Interviewer: The target is a nuclear transport factor 2 family protein from Nocardioides: MSTRSLVERYLDAVNTHDWATLVAVFHPDVTIQHGMTLSTSGRDKAIRLLTAVVAQFAEHEDRPTRFIVEGDSAAVEITFVGTLPDGTEITFPAADVIDTDGERITRVVSWYDTAAVVPQIRKES

The starting antibody Fv, numbered sequentially along each chain, is: VH: QVQLVQSGAEVKKPGSSVKVSCKASGYTFTSYSIHWVRQAPGQGLEWMGEIVPKAGVADYNQRFKGRVTITADESTSTAYMELSSLRSEDTAVYYCARLGLFGGLYLDIWGQGTLVTVSS VL: DIVMTQTPLSLSVTPGQPASISCRSSQSLVFAFGIDFLHWYLQKPGQSPQLLIYEASKRFSGVPDRFSGSGSGTDFTLKISRVEAEDVGVYYCMQNNFDSLTFGQGTKLEIK

Backbone model:
Amino acid sequence: MSTRSLVERYLDAVNTHDWATLVAVFHPDVTIQHGMTLSTSGRDKAIRLLTAVVAQFAEHEDRPTRFIVEGDSAAVEITFVGTLPDGTEITFPAADVIDTDGERITRVVSWYDTAAVVPQIRKES
Amino acid sequence: QVQLVQSGAEVKKPGSSVKVSCKASGYTFTSYSIHWVRQAPGQGLEWMGEIVPKAGVADYNQRFKGRVTITADESTSTAYMELSSLRSEDTAVYYCARLGLFGGLYLDIWGQGTLVTVSS
Amino acid sequence: DIVMTQTPLSLSVTPGQPASISCRSSQSLVFAFGIDFLHWYLQKPGQSPQLLIYEASKRFSGVPDRFSGSGSGTDFTLKISRVEAEDVGVYYCMQNNFDSLTFGQGTKLEIK
């Protein structure tokens, strides 16, 4: 399976809440880093993290806009779109850096600007 | 209408096991994790572990040294917590609770609690 | 493990007077999108815990406006502007950082 196809499966699984597919695409020792402050190690914790992040939204979608693939690694530019439970819509650009071992994802790092995101979520601050 | 209903109180002997059930209703069971929290008499709240039902993935507080097993049955919308090798200090009320619906990592709906008494 | 430290552990308050409870974490509680994932619960006598404040400062549905939460990072405060008889019970702060879920020790609030 190509690196790009594996990454596309990952993004689609998150967008559609297909947690069983995430178990299949993640290496057991996968690491997740979310910005500068959150990191987890292990597949169970990675799925728990992603579940909790998307649970914040009534609707959400990571929309990949550009792929850069080199060997078993990819960088993906993403437009995130989401709706909070109160109807507030948020959007922001992000970048994921994803490593694989050729069959499963071993590392996901998600970068985004909290100064662009926090005011939209907390609003009126 | 959203609720978690737990199985009834139990009295157990040291060295045995207990399995507490937590039946969910009024929401999509597979969309939310279920956490287990216990409270010994006169004590605070202690997290035991969680399960993500759709993935079948559990995570545990290591303080229980592998004595806890948490499972879920999607067909009955029921989570289970089994604690083995019971000791008198395991006497507690055991709660199940759901992780919040619309963001945050908070427990928004709690079961009524199940008293487990371990006595010789 | 993140350690959650509450002070005081016990409060006795005259009805109508304010109350303040502090919660301090051993690590920053900032989660995804810059939100503090610190929550406050009340356990009334004989009942299950119930959510009061989520994400440090947001009141849960049905919680009276005399309850407010503040703070960020590692230091958080729950305030009750005017204590009423139905406010008796044990107050807990709680954090969830995906590795573990931990509660403070609890603060028992009594009237008089």
């Amino acid at each position: 399976m190509s690196t790009r196809s594996l990454v596309e499966r990952y993004l689609d699984a998150v967008n559609t809440h297909d947690w069983a597919t995430l178990v299949a695409v993640f290496h057991p020792d996968v690491t997740i880093q979310h910005g500068m402050t959150l990191s987890t190690s292990g597949r169970d914790k990675a799925i728990r993290l992603l579940t909790a992040v998307v649970a914040q939204f009534a609707e959400h979608e990571d929309r990949p806009t550009r792929f850069i693939v080199e060997g078993d690694s990819a960088a993906v530019e993403i437009t995130f779109v989401g709706t909070l439970p109160d109807g507030t819509e948020i959007t922001f650009p992000a970048a994921d850096v994803i490593d694989t071992d050729g069959e499963r994802i071993t590392r996901v790092v998600s970068w985004y600007d909290t100064a662009a995101v926090v005011p939209q979520i907390r609003k009126e601050s | 209408q959203v609720q978690l209903v737990q199985s009834g109180a139990e009295v157990k002997k040291p060295g045995s096991s207990v399995k507490v059930s937590c039946k969910a209703s009024g929401y999509t069971f597979t969309s939310y994790s279920i956490h287990w929290v216990r409270q010994a008499p006169g004590q605070g709240l202690e997290w035991m572990g969680e399960i993500v039902p759709k993935a079948g993935v559990a995570d545990y507080n290591q303080r229980f040294k592998g004595r806890v097993t948490i499972t879920a049955d999607e067909s009955t919308s029921t989570a289970y917590m089994e604690l083995s090798s019971l000791r008198s200090e395991d006497t507690a009320v055991y709660y199940c609770a759901r992780l919040g619906l619309f963001g945050g990592l908070y427990l928004d709906i709690w079961g009524q609690g199940t008293l487990v008494t371990v006595s010789s | 493990d993140i350690v959650m430290t509450q002070t005081p552990l016990s409060l006795s308050v005259t009805p109508g007077q304010p109350a303040s409870i502090s919660c301090r974490s051993s690590q920053s509680l900032v989660f995804a999108f810059g939100i503090d994932f610190l929550h406050w619960y009340l356990q009334k006598p004989g009942q299950s815990p119930q959510l009061l404040i989520y994400e440090a400062s947001k009141r849960f549905s049905g919680v009276p406006d005399r309850f407010s939460g503040s703070g960020s990072g590692t230091d958080f405060t729950l305030k009750i502007s005017r204590v009423e008889a139905e406010d008796v019970g044990v107050y807990y702060c709680m954090q969830n950082n995906f590795d573990s879920l931990t509660f403070g020790q609890g603060t028992k609030l009594e009237i008089k």

Designer: Every structure and effect here is computed rather than measured, from a model's assessment of the predicted interface.

Interviewer: The first candidate changes VH K to A at position 54 and F to R at position 102. What happens?

Designer: VH K54, in CDR-H2, has no stable contact, and VH F102, in CDR-H3, grazes target A55. The predicted effect is positive, so this becomes the working design. VH A54 brushes target W19, and VH R102 rests against target H17. VH D59 gains a salt bridge to target R48, and VH G104 a backbone hydrogen bond to target A55. Both loops may sit better, but neither mutation can be credited alone.

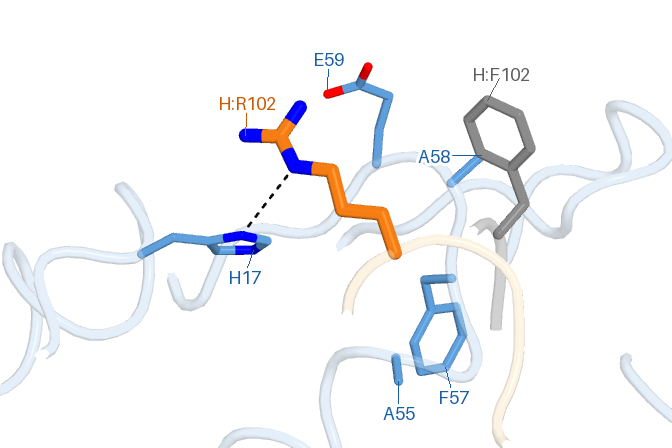
VH F to R at position 102 near target H17, A55 and E59, with the old side chain gray, the new orange and the target blue. Each close-up shows one of several predicted models, with close polar atoms joined by dashes; the text follows the consensus of the predictions, so the two can differ.

Interviewer: What about G to S at VH position 103 with F to E at VL position 98?

Designer: VH G103 makes backbone hydrogen bonds to target A55 and F57, while VL F98, in CDR-L3, lies against target L38, T40 and L49. The pair scores below the working design. VH S103 keeps only the bond to target A55, and VL E98 only an existing backbone bond to target R48. Charge probably suits those leucines poorly, though the serine may also cost something.

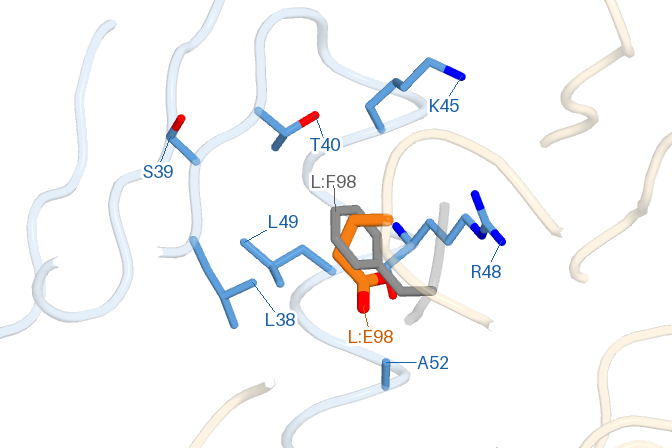
VL F to E at position 98, beside target L38, T40, R48 and L49.

Interviewer: And in VH, V to Y at position 57 with D to A at position 59?

Designer: VH V57 touches target D44, and VH D59 pairs with target R48. These mutations are predicted to be tolerated, without gain, so the working design stays. Alanine loses the salt bridge, while tyrosine reaches both target residues, perhaps compensating.

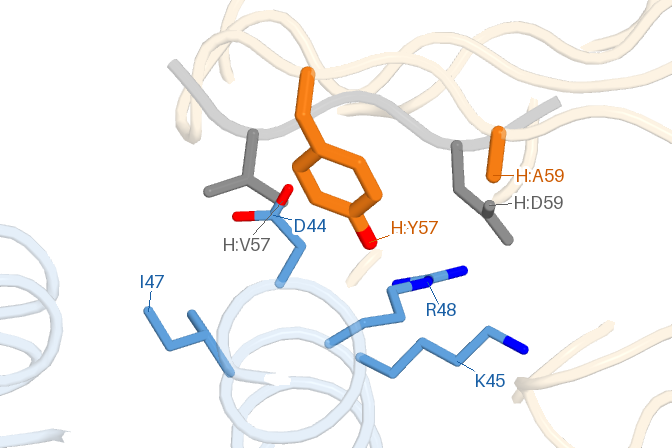
VH V to Y at position 57 and D to A at position 59, near target D44 and R48.

Interviewer: How does G to R at VH position 104 fare?

Designer: The glycine bonds to the backbone of target A55. This candidate scores level with the working design. Arginine reaches target P85 instead, and target R48 swaps a salt bridge with VH E50 for one with VL D99. The gains and losses seem to cancel.

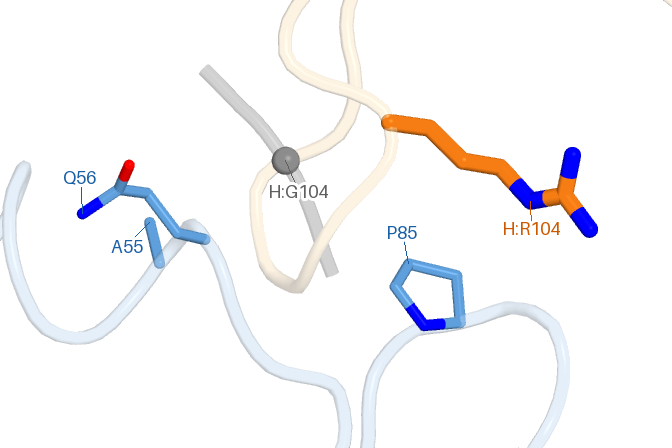
VH G to R at position 104, with target A55, Q56 and P85.

Interviewer: In VL, what follows from V to L at position 30 and F to D at position 31?

Designer: Both lie in CDR-L1. VL V30 skims target T37, while VL F31 nestles among target L38, L49, A52 and V53. The result is a poorer predicted binder. Its placement is too uncertain to read contacts from, though putting a charge into that nonpolar patch is a plausible cause.

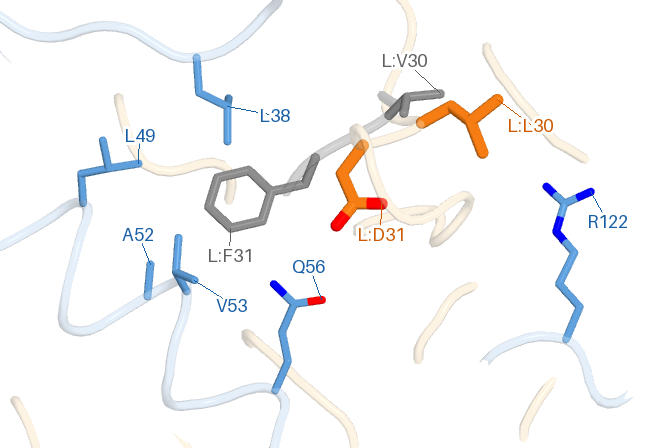
VL V to L at position 30 and F to D at position 31, with target L38, L49 and V53.

Interviewer: What does A to L at VL position 32 do?

Designer: The alanine touches target H34 and V53. The predicted effect is neutral. Leucine adds target L38, but neighboring VL F31 loses target A52 and V53, so the extra bulk may merely redistribute packing.

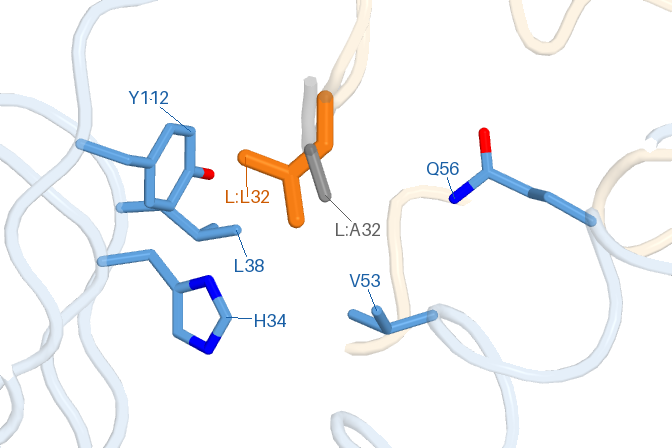
VL A to L at position 32, beside target H34, L38 and V53.

Interviewer: And F to Q at VL position 37?

Designer: This CDR-L1 ring leans on target Q56. The candidate scores far above the working design and replaces it. Glutamine hydrogen bonds to target Q56, and VL A32 gains a backbone hydrogen bond with the same residue. Satisfying that polar residue apparently outweighs losing the salt bridge between VL D36 and target R122.

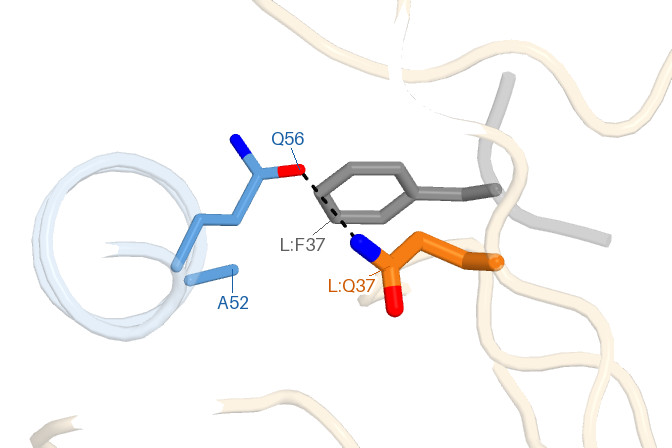
VL F to Q at position 37, with target A52 and Q56.

Interviewer: What comes of VH V to I at position 52 with R to T at position 102?

Designer: VH V52 only grazes target W19, while VH R102 touches target H17 and now pairs with target E59. The combination is predicted to be advantageous and is carried forward. VH I52 fits against target R48 and T51, and VH T102 keeps target H17 without the salt bridge. VL D99 adds a backbone hydrogen bond with target R48. Fuller packing around that arginine may help, although neither mutation is isolated.

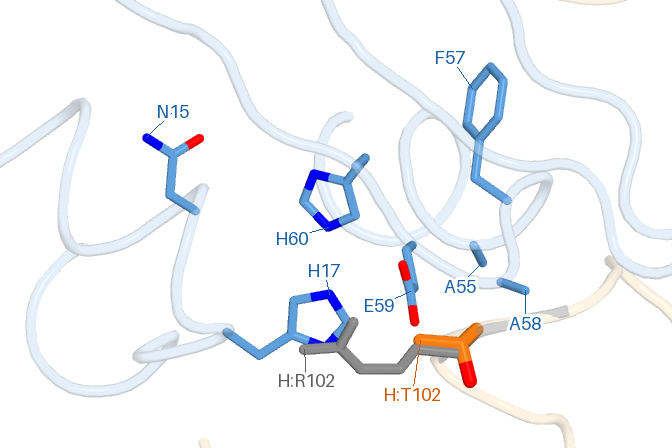
VH R to T at position 102, near target H17, A58 and E59.

Interviewer: How about F to H at VL position 31?

Designer: The phenylalanine contacts target L38, L49, A52, V53 and Q56. With histidine, the Fv is expected to be a weaker binder. The new ring holds no lasting contact, and VL F98 shifts onto part of the vacated patch. This largely nonpolar surface seems to prefer a hydrophobic ring, consistent with the earlier aspartate candidate.

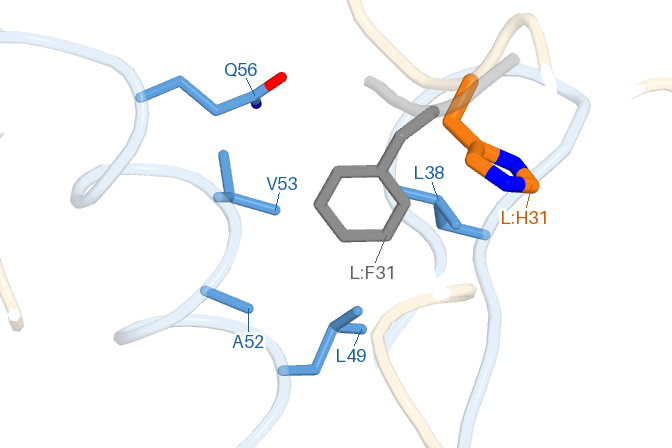
VL F to H at position 31, among target L38, L49, A52 and V53.

Interviewer: Suppose VL takes A to L at position 32 and F to W at position 98?

Designer: VL A32 meets target V53 and Q56, and VL F98 meets target T40, R48 and L49. The pair is predicted to be tolerated but is not adopted. Those contacts persist, with leucine adding target H34 and L38, and tryptophan target L38 and K45. There appears to be room for larger hydrophobic groups, but the contacts don't explain why filling it brings nothing.

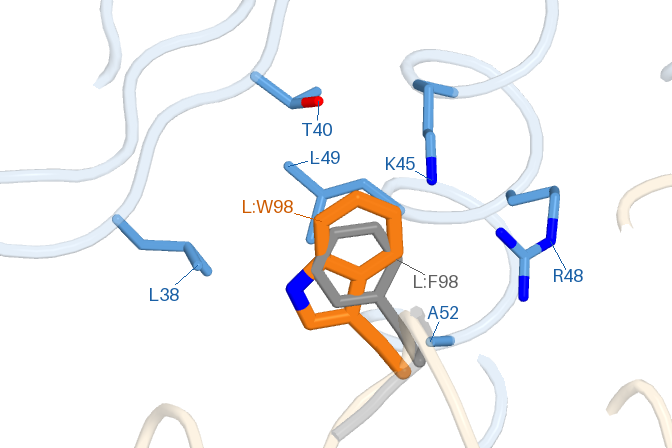
VL F to W at position 98, with target L38, K45, R48 and L49.

Interviewer: What about F to Y at VL position 33?

Designer: This ring occupies a pocket lined by target V53, F57, F92, Y112, V117 and I121. Tyrosine scores about the same. It keeps that packing and hydrogen bonds to target H34, perhaps just repaying the cost of taking its hydroxyl out of water. The working design keeps phenylalanine.

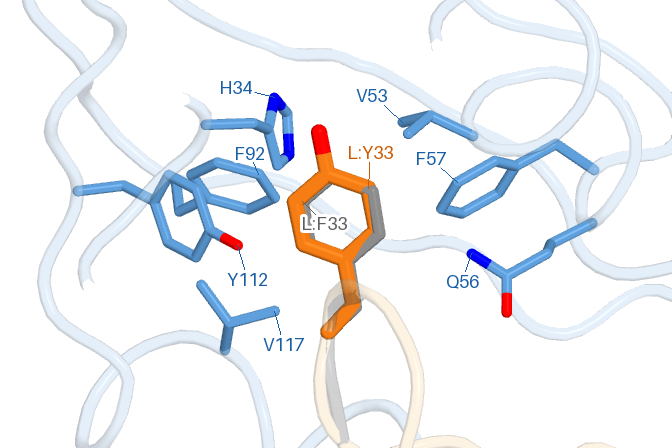
VL F to Y at position 33, among target H34, F57, F92 and Y112.

Interviewer: And I to N at VL position 35?

Designer: The isoleucine sits against target Q56 and I121. The predicted effect is strongly negative. Asparagine hardly reaches either, and in CDR-H3, VH T102 leaves target H17 while VH G103 loses its bond to target F57. The isoleucine's hydrophobic packing may steady the Fv well beyond its own loop.

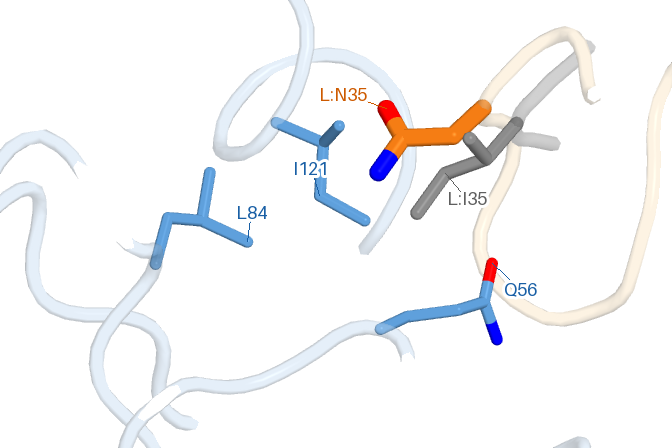
VL I to N at position 35, near target Q56, L84 and I121.

Interviewer: What happens with T to F at VH position 102 and F to M at VL position 33?

Designer: VH T102 touches target H17, and VL F33 fills the aromatic pocket. Together the mutations are predicted to be damaging. VH F102 moves to target A58, while VL M33 gains target F80 but loses target V53 and I121. A flexible chain may fill the pocket less well than a ring, though the VH mutation could share the blame.

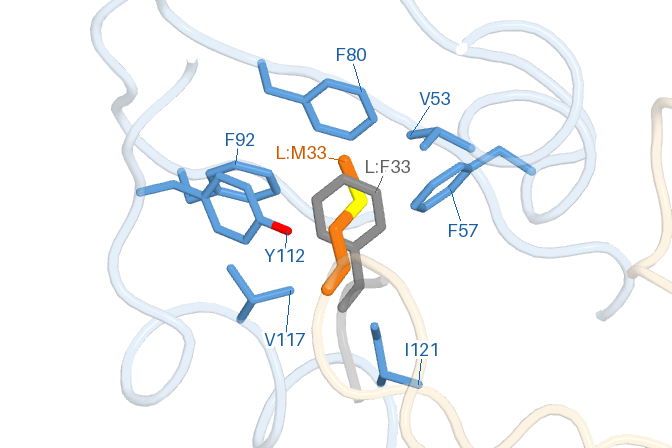
VL F to M at position 33, with target V53, F57, F80 and I121.

Interviewer: And VH I to Q at position 52 with V to H at position 57?

Designer: VH I52 contacts target R48 and T51, and VH V57 contacts target D44, I47 and R48. This is a much poorer predicted binder. Glutamine finds no stable partner, and histidine keeps only target D44, adding a hydrogen bond. VH D59 also loses its salt bridge to target K45. Despite its charges, this helix probably needs nonpolar packing from at least one of these positions.

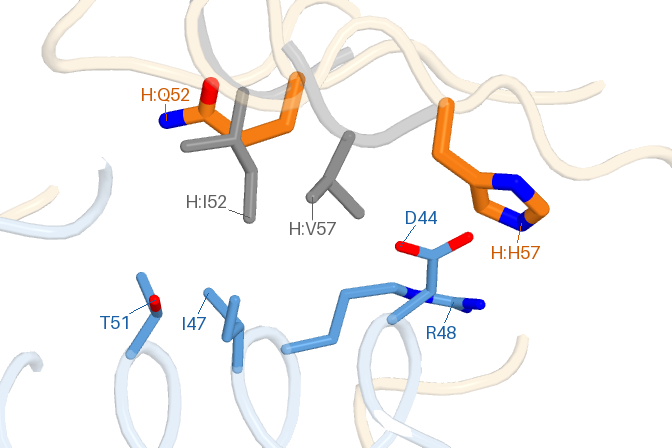
VH I to Q at position 52 and V to H at position 57, beside target D44, I47, R48 and T51.

Interviewer: How does VL fare with A to P at position 32 and F to M at position 33?

Designer: Both original residues touch target V53, with VL F33 extending into the pocket. The candidate scores below the working design. Proline shifts to target H34 and L38, and methionine retains only target F57, F92 and V117. Both methionine candidates thus lose target V53 and I121, which suggests the ring matters without proving it.

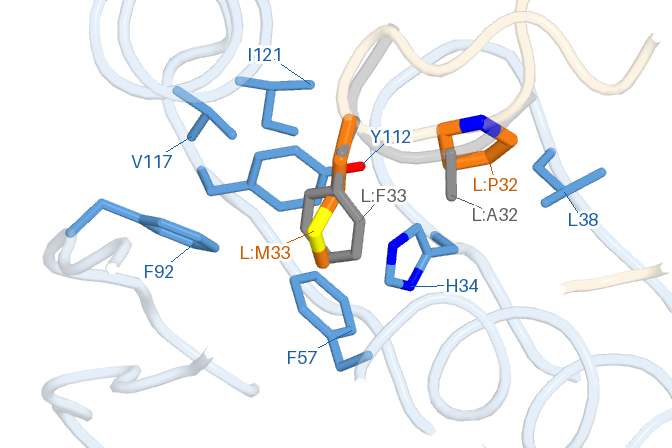
VL A to P at position 32 and F to M at position 33, near target H34, L38, F57 and F92.

Interviewer: What about VL A to I at position 32 with G to Y at position 34?

Designer: VL A32 meets target V53 and Q56, and VL G34 has a backbone hydrogen bond with target R122. The predicted effect is negative. Isoleucine adds target H34 and L38, while tyrosine trades the hydrogen bond for packing against target V118 and R122. VL F31 loses target L38, and VL D99 its salt bridge to target R48. Since leucine is tolerated at VL position 32, losing glycine is the likelier cause, although isoleucine's branching could contribute.

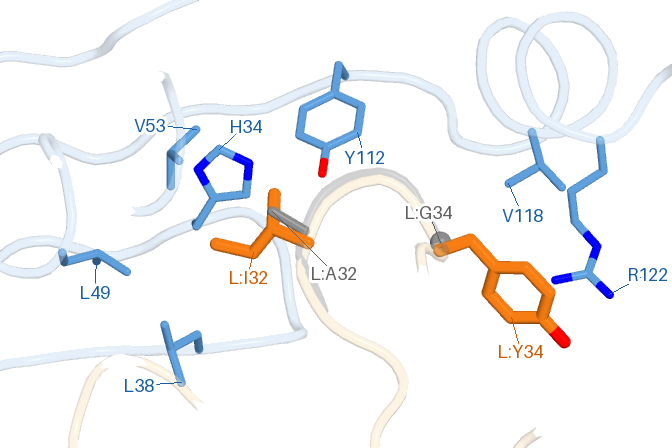
VL A to I at position 32 and G to Y at position 34, with target H34, L38, V118 and R122.

Interviewer: Which design ranks highest overall?

Designer: The working design with VH I52, A54 and T102 and VL Q37, which is expected to be a far stronger binder than the start and has a confidently predicted interface: VH: QVQLVQSGAEVKKPGSSVKVSCKASGYTFTSYSIHWVRQAPGQGLEWMGEIIPAAGVADYNQRFKGRVTITADESTSTAYMELSSLRSEDTAVYYCARLGLTGGLYLDIWGQGTLVTVSS VL: DIVMTQTPLSLSVTPGQPASISCRSSQSLVFAFGIDQLHWYLQKPGQSPQLLIYEASKRFSGVPDRFSGSGSGTDFTLKISRVEAEDVGVYYCMQNNFDSLTFGQGTKLEIK

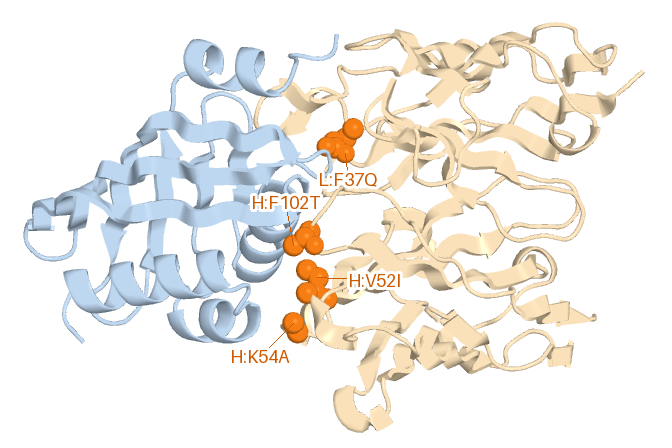
The whole final complex, with the target pale blue, the binder pale orange and side chains that differ from the start as orange spheres.

Interviewer: What does this target want from a binder?

Designer: The predictions favor a hydrophobic core built from VL: phenylalanine at position 31 against target L38, L49 and V53, phenylalanine or tyrosine at 33 in the pocket, isoleucine at 35 against target I121, and a large aromatic at 98. Beside that core, they favor glutamine at VL position 37 as a hydrogen-bonding partner for target Q56.

In VH, they favor branched nonpolar residues at positions 52 and 57 along the helix bearing target R48. VH E50, VH D59 and VL D99 offer that arginine negative charge, although individual salt bridges appear exchangeable. VH T102 meets target H17, and the adjoining glycines bond to the target backbone.

The predictions argue against the polar replacements seen at VL positions 31 and 35. Less certainly, because the mutations come in pairs, they disfavor polar residues at VH 52 and 57, glutamate at VL 98, methionine at VL 33, and replacing VH G103 or VL G34. Extra contacts alone do not reliably make a better predicted binder.